# Fitting a minibinder to the surface of BioD

The surface we are looking at lies near the C-terminal end of BioD, the ATP-dependent dethiobiotin synthetase. It is built from helices and loops, where charged side chains mingle with a tryptophan and other nonpolar residues. Our binder is a miniprotein of 72 residues. Every structure and binding outcome here is computed, and nothing is measured.

Here is the target: MNKRIVVTGTDTGVGKTVFSAGLAGLLGANYWKPVQAGLEQEIDSECIRRLGGLSSDRIVPELYRLRTPASPHHSAEIDGVRIDTETLGLPDSGERRLVIEGAGGLMVPLTARTLYIDIFERWQLPVVLCARTGLGTINHSLLSIEALRKRQIRILGIAFIGERNAETESAVCEIGRVRWLGRLPWLVPLTNDRLQAAFKDSFVSSDFLNL

And here is the starting binder: GLTDEEYFLSFYVNAFNGREAFDEFDFEDHGVDIDEFLEKFEKLKTAAEKRAFAQKIFDEHKDVFREFLDRR

Folding the sequences together gives this model.
């Protein structure tokens, strides 16, 4: 029963938002990013609406909208906001599935004492790990997998974003004993139509529904 | 050792990412036409179709693909 799925990443900037847009479109899901840092450029929920084709009623409002474009803890400190991690509870999404996007990598601090992975551990929701295909991704992916498993967080699998790299993708999955969900290629131009097509070409929807 | 599911997923990743992943193994000597498999695999339109086809071929030649993957 995978009504709610967490999309997280091995690092910041690996493509979580583009992947979340495609996944929300593929599953007909609602989208939620609980903590948004940086408001002067397109925020992630706006990106999701544009790329995923989601109507506004499928966007769950952020709990925190932080002005400073930095990691959540640092952004909150600069903005003079205290993130109350006890109130990071799961929203009621009704009958629709929910895609929850994290921030940065797993170990990103929300406060001086709480990392985002601590929230994922509390939620006990299945996780999709997003990773690049370039240099360093084996190390970062295996560290991420280890961190999730130590906390008994279920990993649905790993989704790669980038150029094809069969040796790297295979090594992560064989050594990490994690399911290869697929690879989303770089899309130029990055549009709703191209993302929808690439998702059908690259991912199997039952991998996200089965549990 | 790896489970059958883990071997299949490694095979599937290699098939999905192209011909050069299958270099340096003599599939023909083991009765597998890897080029024919890859040609058909690449023509399929969706990941679901590709996965089902790859599963069928893997299951038909399981020992060969396990040997290939073990040698890499």
């Amino acid at each position: 029963m995978n009504k709610r799925i967490v999309v997280t990443g091995t690092d910041t900037g690996v493509g979580k938002t583009v992947f979340s847009a495609g996944l929300a479109g593929l599953l007909g899901a609602n989208y939620w990013k609980p903590v948004q840092a940086g408001l002067e450029q397109e925020i992630d929920s706006e990106c999701i609406r544009r790329l995923g084709g989601l109507s506004s009623d499928r966007i769950v409002p952020e709990l925190y909208r932080l002005r400073t474009p930095a990691s959540p803890h640092h952004s909150a400190e600069i903005d003079g906001v205290r993130i109350d991690t006890e109130t990071l509870g799961l929203p009621d999404s009704g009958e629709r599935r929910l895609v929850i996007e994290g921030a940065g990598g797993l170990m990103v601090p929300l406060t001086a004492r709480t990392l985002y992975i601590d929230i994922f551990e509390r939620w006990q929701l299945p996780v999709v790990l997003c990773a690049r295909t370039g240099l360093g991704t084996i190390n970062h992916s295996l560290l991420s997998i280890e961190a999730l498993r130590k906390r008994q967080i279920r990993i649905l699998g790993i989704a790669f974003i980038g150029e094809r790299n069969a040796e790297t993708e295979s090594a992560v999955c064989e050594i990490g004993r994690v399911r290869w969900l697929g690879r989303l290629p770089w899309l130029v131009p990055l549009t709703n139509d191209r993302l929808q097509a690439a998702f059908k070409d690259s991912f199997v929807s039952s991998d996200f529904l089965n549990l | 050792g790896l489970t059958d599911e883990e071997y299949f997923l490694s095979f599937y990743v290699n098939a999905f990412n192209g011909r050069e992943a299958f270099d340096e193994f003599d599939f023909e000597d083991h009765g597998v036409d890897i080029d024919e498999f890859l040609e058909k695999f690449e023509k399929l339109k969706t990941a679901a179709e590709k996965r089902a086809f790859a599963q069928k071929i893997f299951d038909e030649h399981k020992d060969v693909f396990r040997e290939f993957l073990d040698r890499r």

Target residues in this patch are all numbered above 160, so the low numbers belong to the binder. From binder helix 1, Y12, V13 and F16 gather around target W180. L9 rests on R179, E5 forms a salt bridge with that arginine, S10 hydrogen bonds to E174, and N17 lies against A166. From helix 4, A47 and R51 meet the target between K200 and D207.

Each step edits the parent, meaning the best design so far, and is judged against it.

## Helix 1 and the loop that follows

We begin with G to N at position 18, which in silico should not alter affinity for the target. The glycine, in the loop after helix 1, has no lasting contact. Asparagine only grazes target R164, A166 and E167, while binder S10 picks up contact with R179. These additions seem to count for little, and the parent stays.

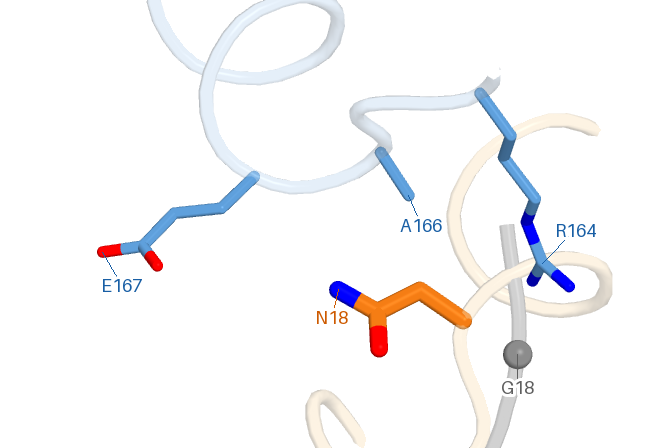
G to N at position 18, with the old binder laid onto the new pose, the old residue gray, the new one orange, and target R164, A166 and E167 blue. Each close-up shows one of several predicted models, with close polar atoms joined by dashes; the text goes by what most predictions agree on, which may be fewer bonds.

Step 2 combines L to N at position 9 with N to V at position 17, and in our computational screen the pair is predicted to strengthen binding. Where leucine lay against target R179, N9 just brushes V178, R179 and W180. V17 keeps the contact with A166, and a nonpolar side chain may suit that alanine's methyl group better than an amide does. We cannot divide the credit, and both edits go forward.

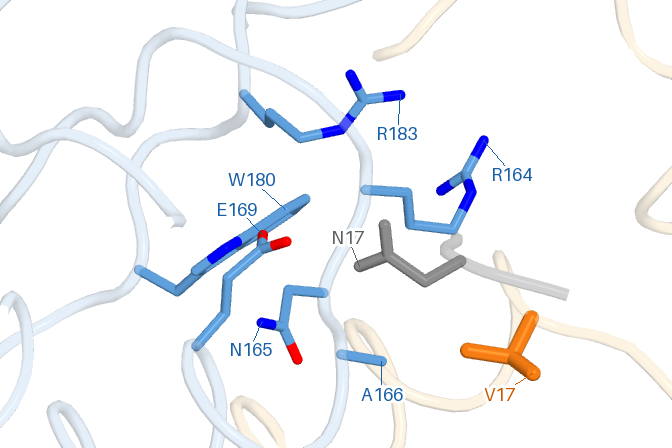
N to V at position 17, among target R164, N165, A166, E169, W180 and R183.

Next is N to L at position 14; relative to the parent, predicted binding deteriorates. This helix 1 asparagine lightly touches target A166 and S170, whereas leucine finds no stable partner. A polar group may be more at home here, though such faint contacts are thin evidence. We keep N14.

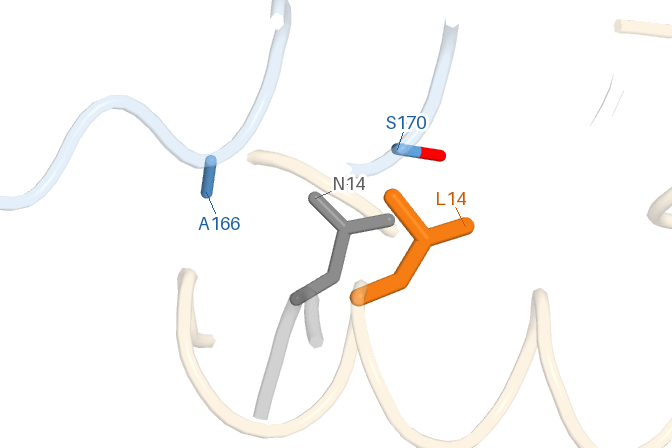
N to L at position 14, beside target A166 and S170.

## Around helix 4 and the neighboring face of helix 1

Step 4 pairs S to K at position 10 with A to F at position 48, and as far as modelled binding goes, it is severely detrimental. In the parent, S10 hydrogen bonds to target E174, and A48 on helix 4 skims V204. The variant cannot be placed reliably on the target, so we have no new contacts to read. Lysine might seem a natural partner for glutamate, but both edits add bulk, and either could crowd the interface. Neither is kept.

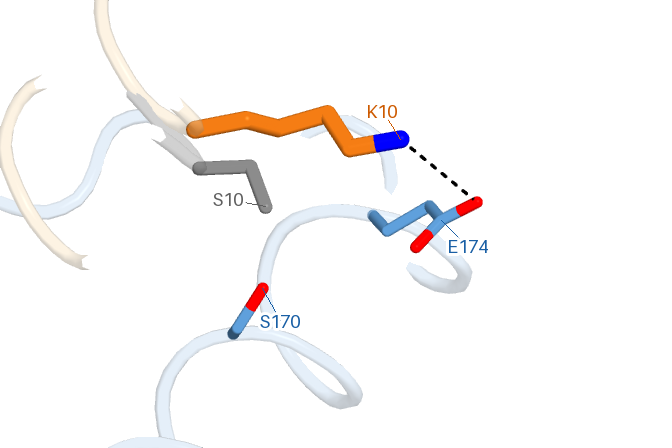
S to K at position 10, with target S170 and E174.

We check K to Y at position 45 in silico, and it looks like a downgrade. Both side chains make only glancing contact with target D201 from a binder loop. Losing a positive charge near that aspartate may matter, but the contacts themselves do not explain the drop. Lysine stays.

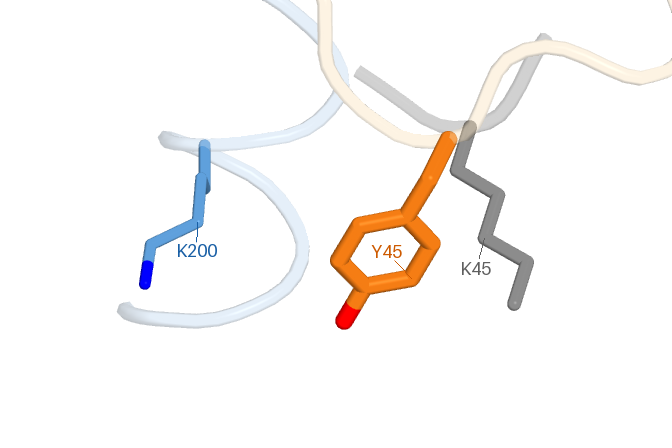
K to Y at position 45, near target K200.

## The binder's N terminus

Should we change L to I at position 2, recognition of the target is expected to continue unaltered. Leucine rests against target R177, which isoleucine hardly reaches. Elsewhere, binder N9 gains a hydrogen bond to the backbone of V178, and A47 gains a backbone hydrogen bond with D201. Gains and losses may cancel, and the parent stands.

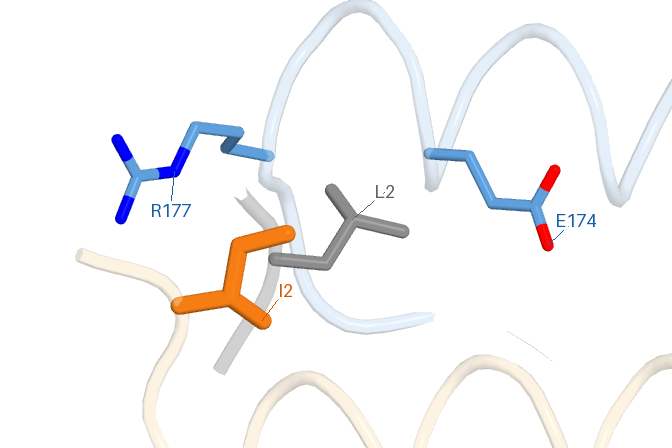
L to I at position 2, with target E174 and R177.

In silico, G to L at position 1 should leave affinity where it is. Both residues hydrogen bond to target R177 through their own backbone, which needs no particular side chain. We stay with glycine.

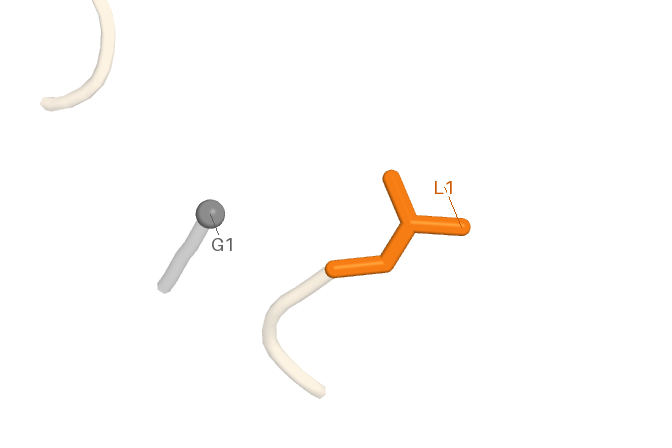
G to L at position 1, with no target residue near enough to draw.

## Around target W180, V204 and A166

Step 8 is F to A at position 16, which our screen predicts will strengthen binding. Alanine still sits against target W180, as the ring did, and its backbone now hydrogen bonds to R164. The effects spread along helix 1: N9 bonds to the backbone of target V178, N14 bonds to E174, and V17 meets E169, although E6 stops resting on R177.

A large hydrophobic residue is not automatically the best neighbor for tryptophan. Removing this one plausibly lets the whole helix settle more snugly. A16 joins the parent.

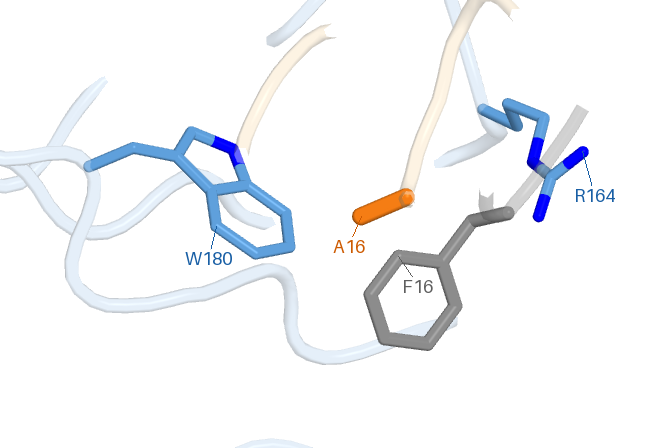
F to A at position 16, beside target R164 and W180.

For A to L at position 48, computed binding persists unchanged relative to the parent. Leucine, like alanine, only skims target V204, so its extra carbons apparently find little to cover. There seems to be some room here, though that does not tell us whether the phenylalanine of step 4 fits. We retain alanine.

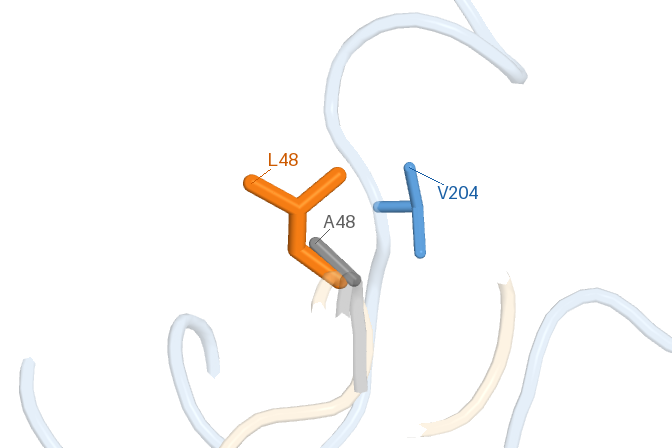
A to L at position 48, next to target V204.

Step 10 returns to G to N at position 18, and as far as predicted binding goes, it is beneficial. Glycine in this parent brushes target A166, and asparagine turns that into real packing. The same edit is neutral in step 1, but positions 9, 16 and 17 have since changed, probably bringing the loop within useful reach. An edit's value depends on its surroundings. N18 goes forward.

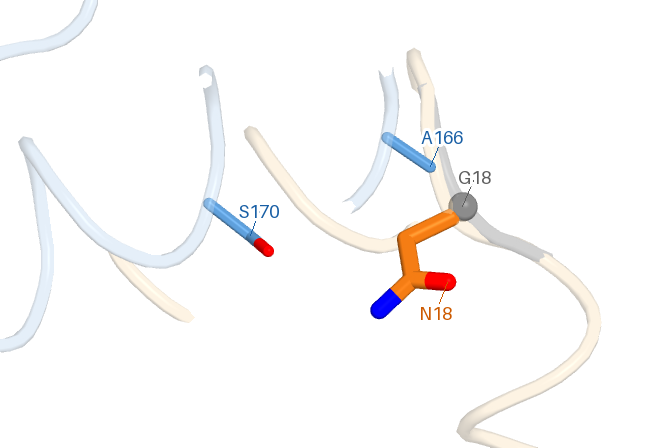
G to N at position 18, with target A166 and S170.

Checked in silico, A to R at position 47 looks like a loss for the binder. This helix 4 alanine nestles against target S202 and F203 and shares a backbone hydrogen bond with D201. Arginine reaches further, adding W180 and V204, but the hydrogen bond disappears. A small side chain likely lets the backbones approach each other, so we keep alanine.

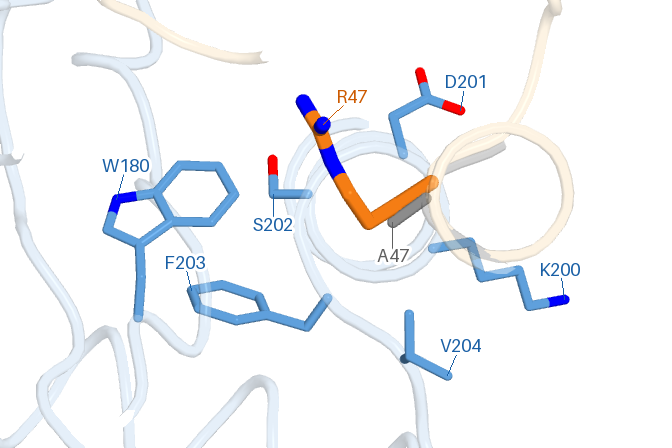
A to R at position 47, among target W180, K200, D201, S202, F203 and V204.

## Helix 1 along target E174 and R179

Should we make both N to E at position 14 and A to E at position 16, recognition is predicted to deteriorate sharply. Position 14 trades its hydrogen bond to target E174 for one to S170, while E16 still lies against W180. Binder S10 loses both its bond and its packing with E174. Repulsion is a reasonable guess, since we are adding carboxylates near target E169 and E174, but neither edit is tested alone. Both are dropped.

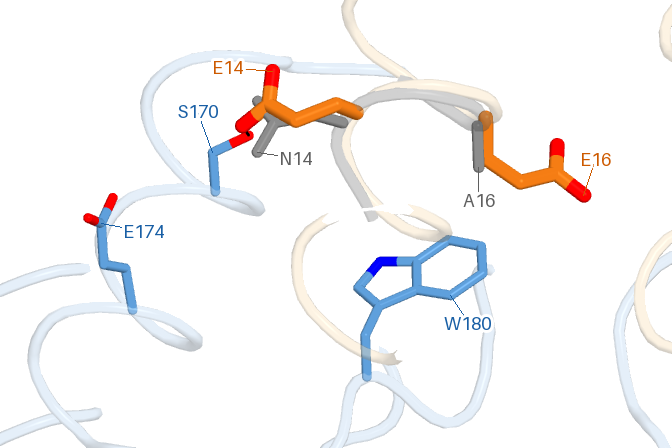
N to E at position 14 and A to E at position 16, with target S170, E174 and W180.

Now take N to Y at position 9; against the parent, modelled binding weakens. By this point N9 hydrogen bonds to the target backbone at V178 and W180 and leans on R179. Tyrosine keeps only the R179 contact. Binder V17 also loses R164, and although R51 moves away from the like charge of R179, that relief is apparently not enough. The compact amide, able to both donate and accept hydrogen bonds, seems the better match for exposed backbone. N9 stays.

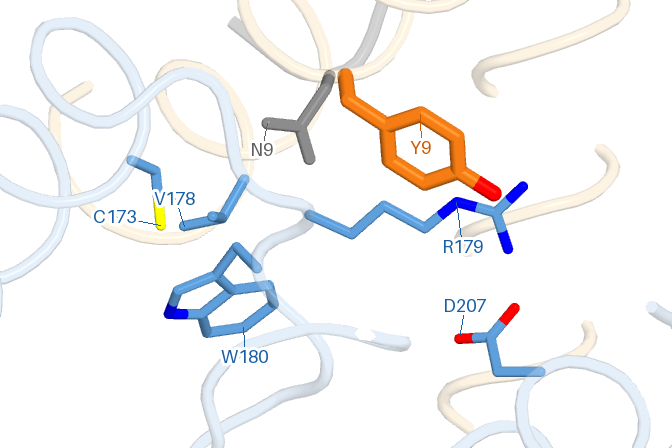
N to Y at position 9, among target C173, V178, R179, W180 and D207.

As far as computed binding goes, S to L at position 10 is neutral. Leucine still lies against target E174 but cannot make serine's hydrogen bond, and binder N14 loses its bond to E174 too. Perhaps the larger nonpolar surface compensates. The parent keeps serine, though its hydroxyl appears dispensable, and losing that bond alone is unlikely to explain step 4.

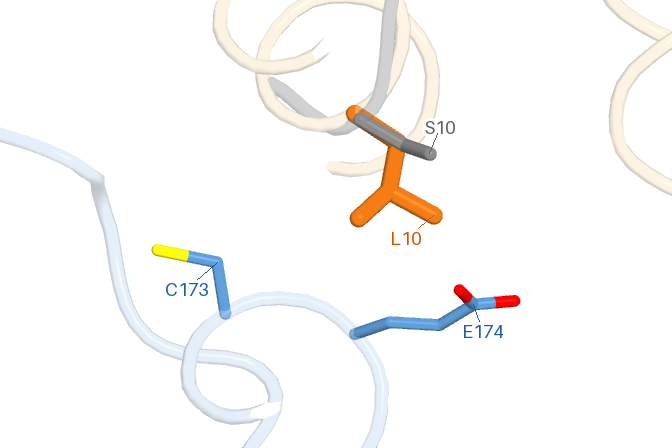
S to L at position 10, beside target C173 and E174.

## The two ends of helix 1

We check V to Y at position 17 together with N to Y at position 18, and in silico this looks like a major downgrade. In the parent, V17 is tucked among target R164, A166, E169 and W180, with N18 against A166. The variant yields no trustworthy bound arrangement. Two aromatic rings may be more than this corner can hold, though we cannot blame either individually. The parent remains.

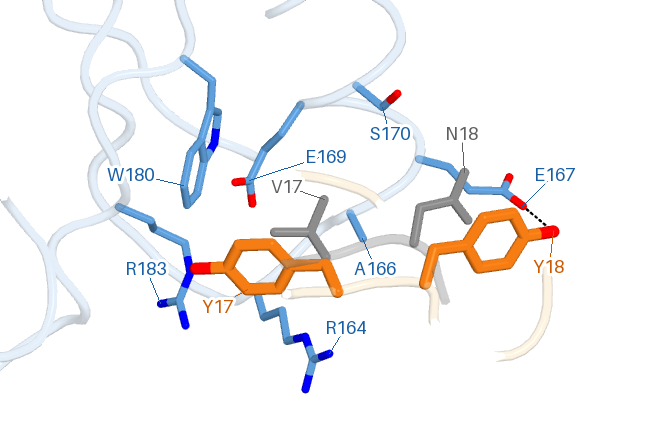
V to Y at position 17 and N to Y at position 18, with target R164, A166, E167, E169, S170, W180 and R183.

Should we change G to I at position 1, predicted recognition carries on as before. Glycine now only grazes target R177, and isoleucine does the same. The tip of the chain seems to contribute little, and the edit is left behind.

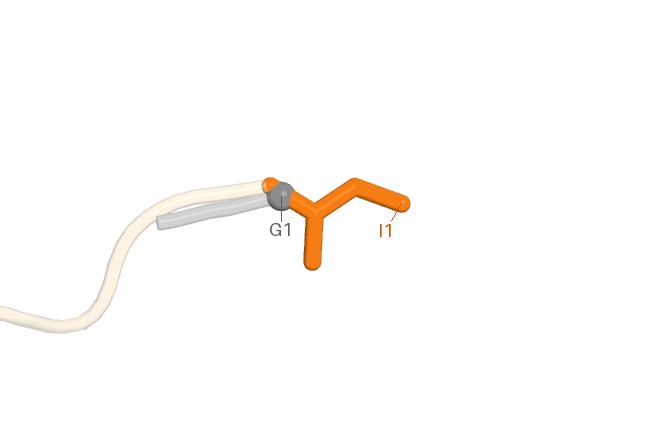
G to I at position 1, with no target residue close enough to show.

## The middle of helix 1

In silico, V to M at position 13 should make no real difference to affinity. Valine contacts target E169, S170 and W180; the longer methionine gives up E169 and reaches C173 and E174. Meanwhile binder N9 loses its bonds to the target backbone, and S10 its packing against E174. It looks like an even trade, and valine stays.

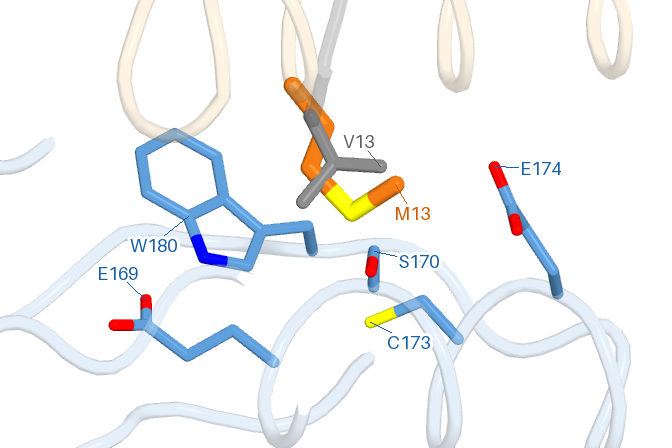
V to M at position 13, among target E169, S170, C173, E174 and W180.

In our screen, Y to A at position 12 is predicted to leave binding unchanged. Tyrosine lies against target W180, while alanine has no persistent contact. The ring may be redundant because binder V13, A16 and V17 also meet that tryptophan in the parent. We keep Y12.

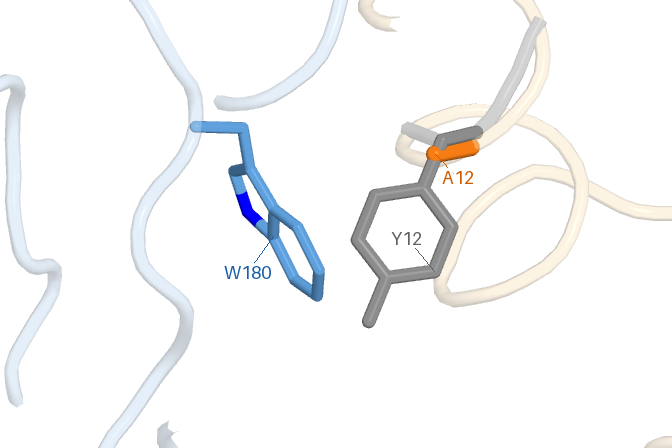
Y to A at position 12, beside target W180.

## The whole interface

The best design overall comes from step 10. It carries L to N at position 9, F to A at position 16, N to V at position 17 and G to N at position 18. It is predicted to bind far better than the start, and its interface is modelled with confidence.

Here is its sequence: GLTDEEYFNSFYVNAAVNREAFDEFDFEDHGVDIDEFLEKFEKLKTAAEKRAFAQKIFDEHKDVFREFLDRR

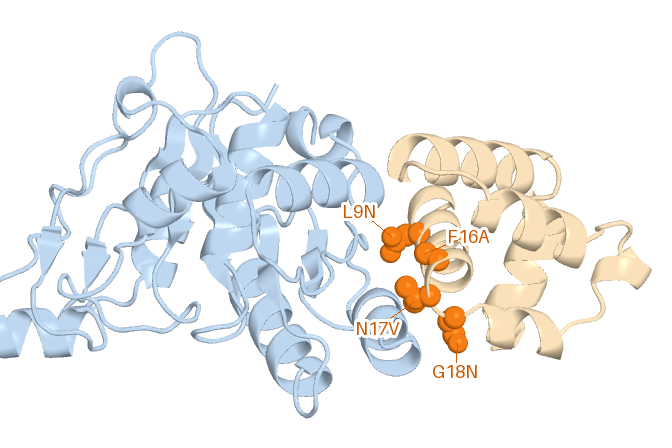
The whole final complex, with the target pale blue, the binder pale orange, and side chains that differ from the start as orange spheres.

So what does BioD want from a binder? The predictions favor a helix 1 that meets target W180 with compact nonpolar side chains: alanine at 16, valine at 17, and valine or the longer methionine at 13. Around them they favor asparagines, at 9 to bond with the target backbone, at 14 to reach E174, and at 18 to rest on A166 once its neighbors are in place. On helix 4 they favor alanine at 47, with lysine nearby at 45.

Modelled salt bridges join binder E5, E6, R51 and R72 to target R179, R177, D207 and E174 respectively, although no step edits those positions. Positions 1, 2, 10, 12 and 48 tolerate the single edits tried, without gain.

The predictions argue against tyrosine at 9 or 45, leucine at 14, phenylalanine at 16 and arginine at 47. They argue most strongly against three combinations: lysine at 10 with phenylalanine at 48, glutamates at 14 and 16, and tyrosines at 17 and 18.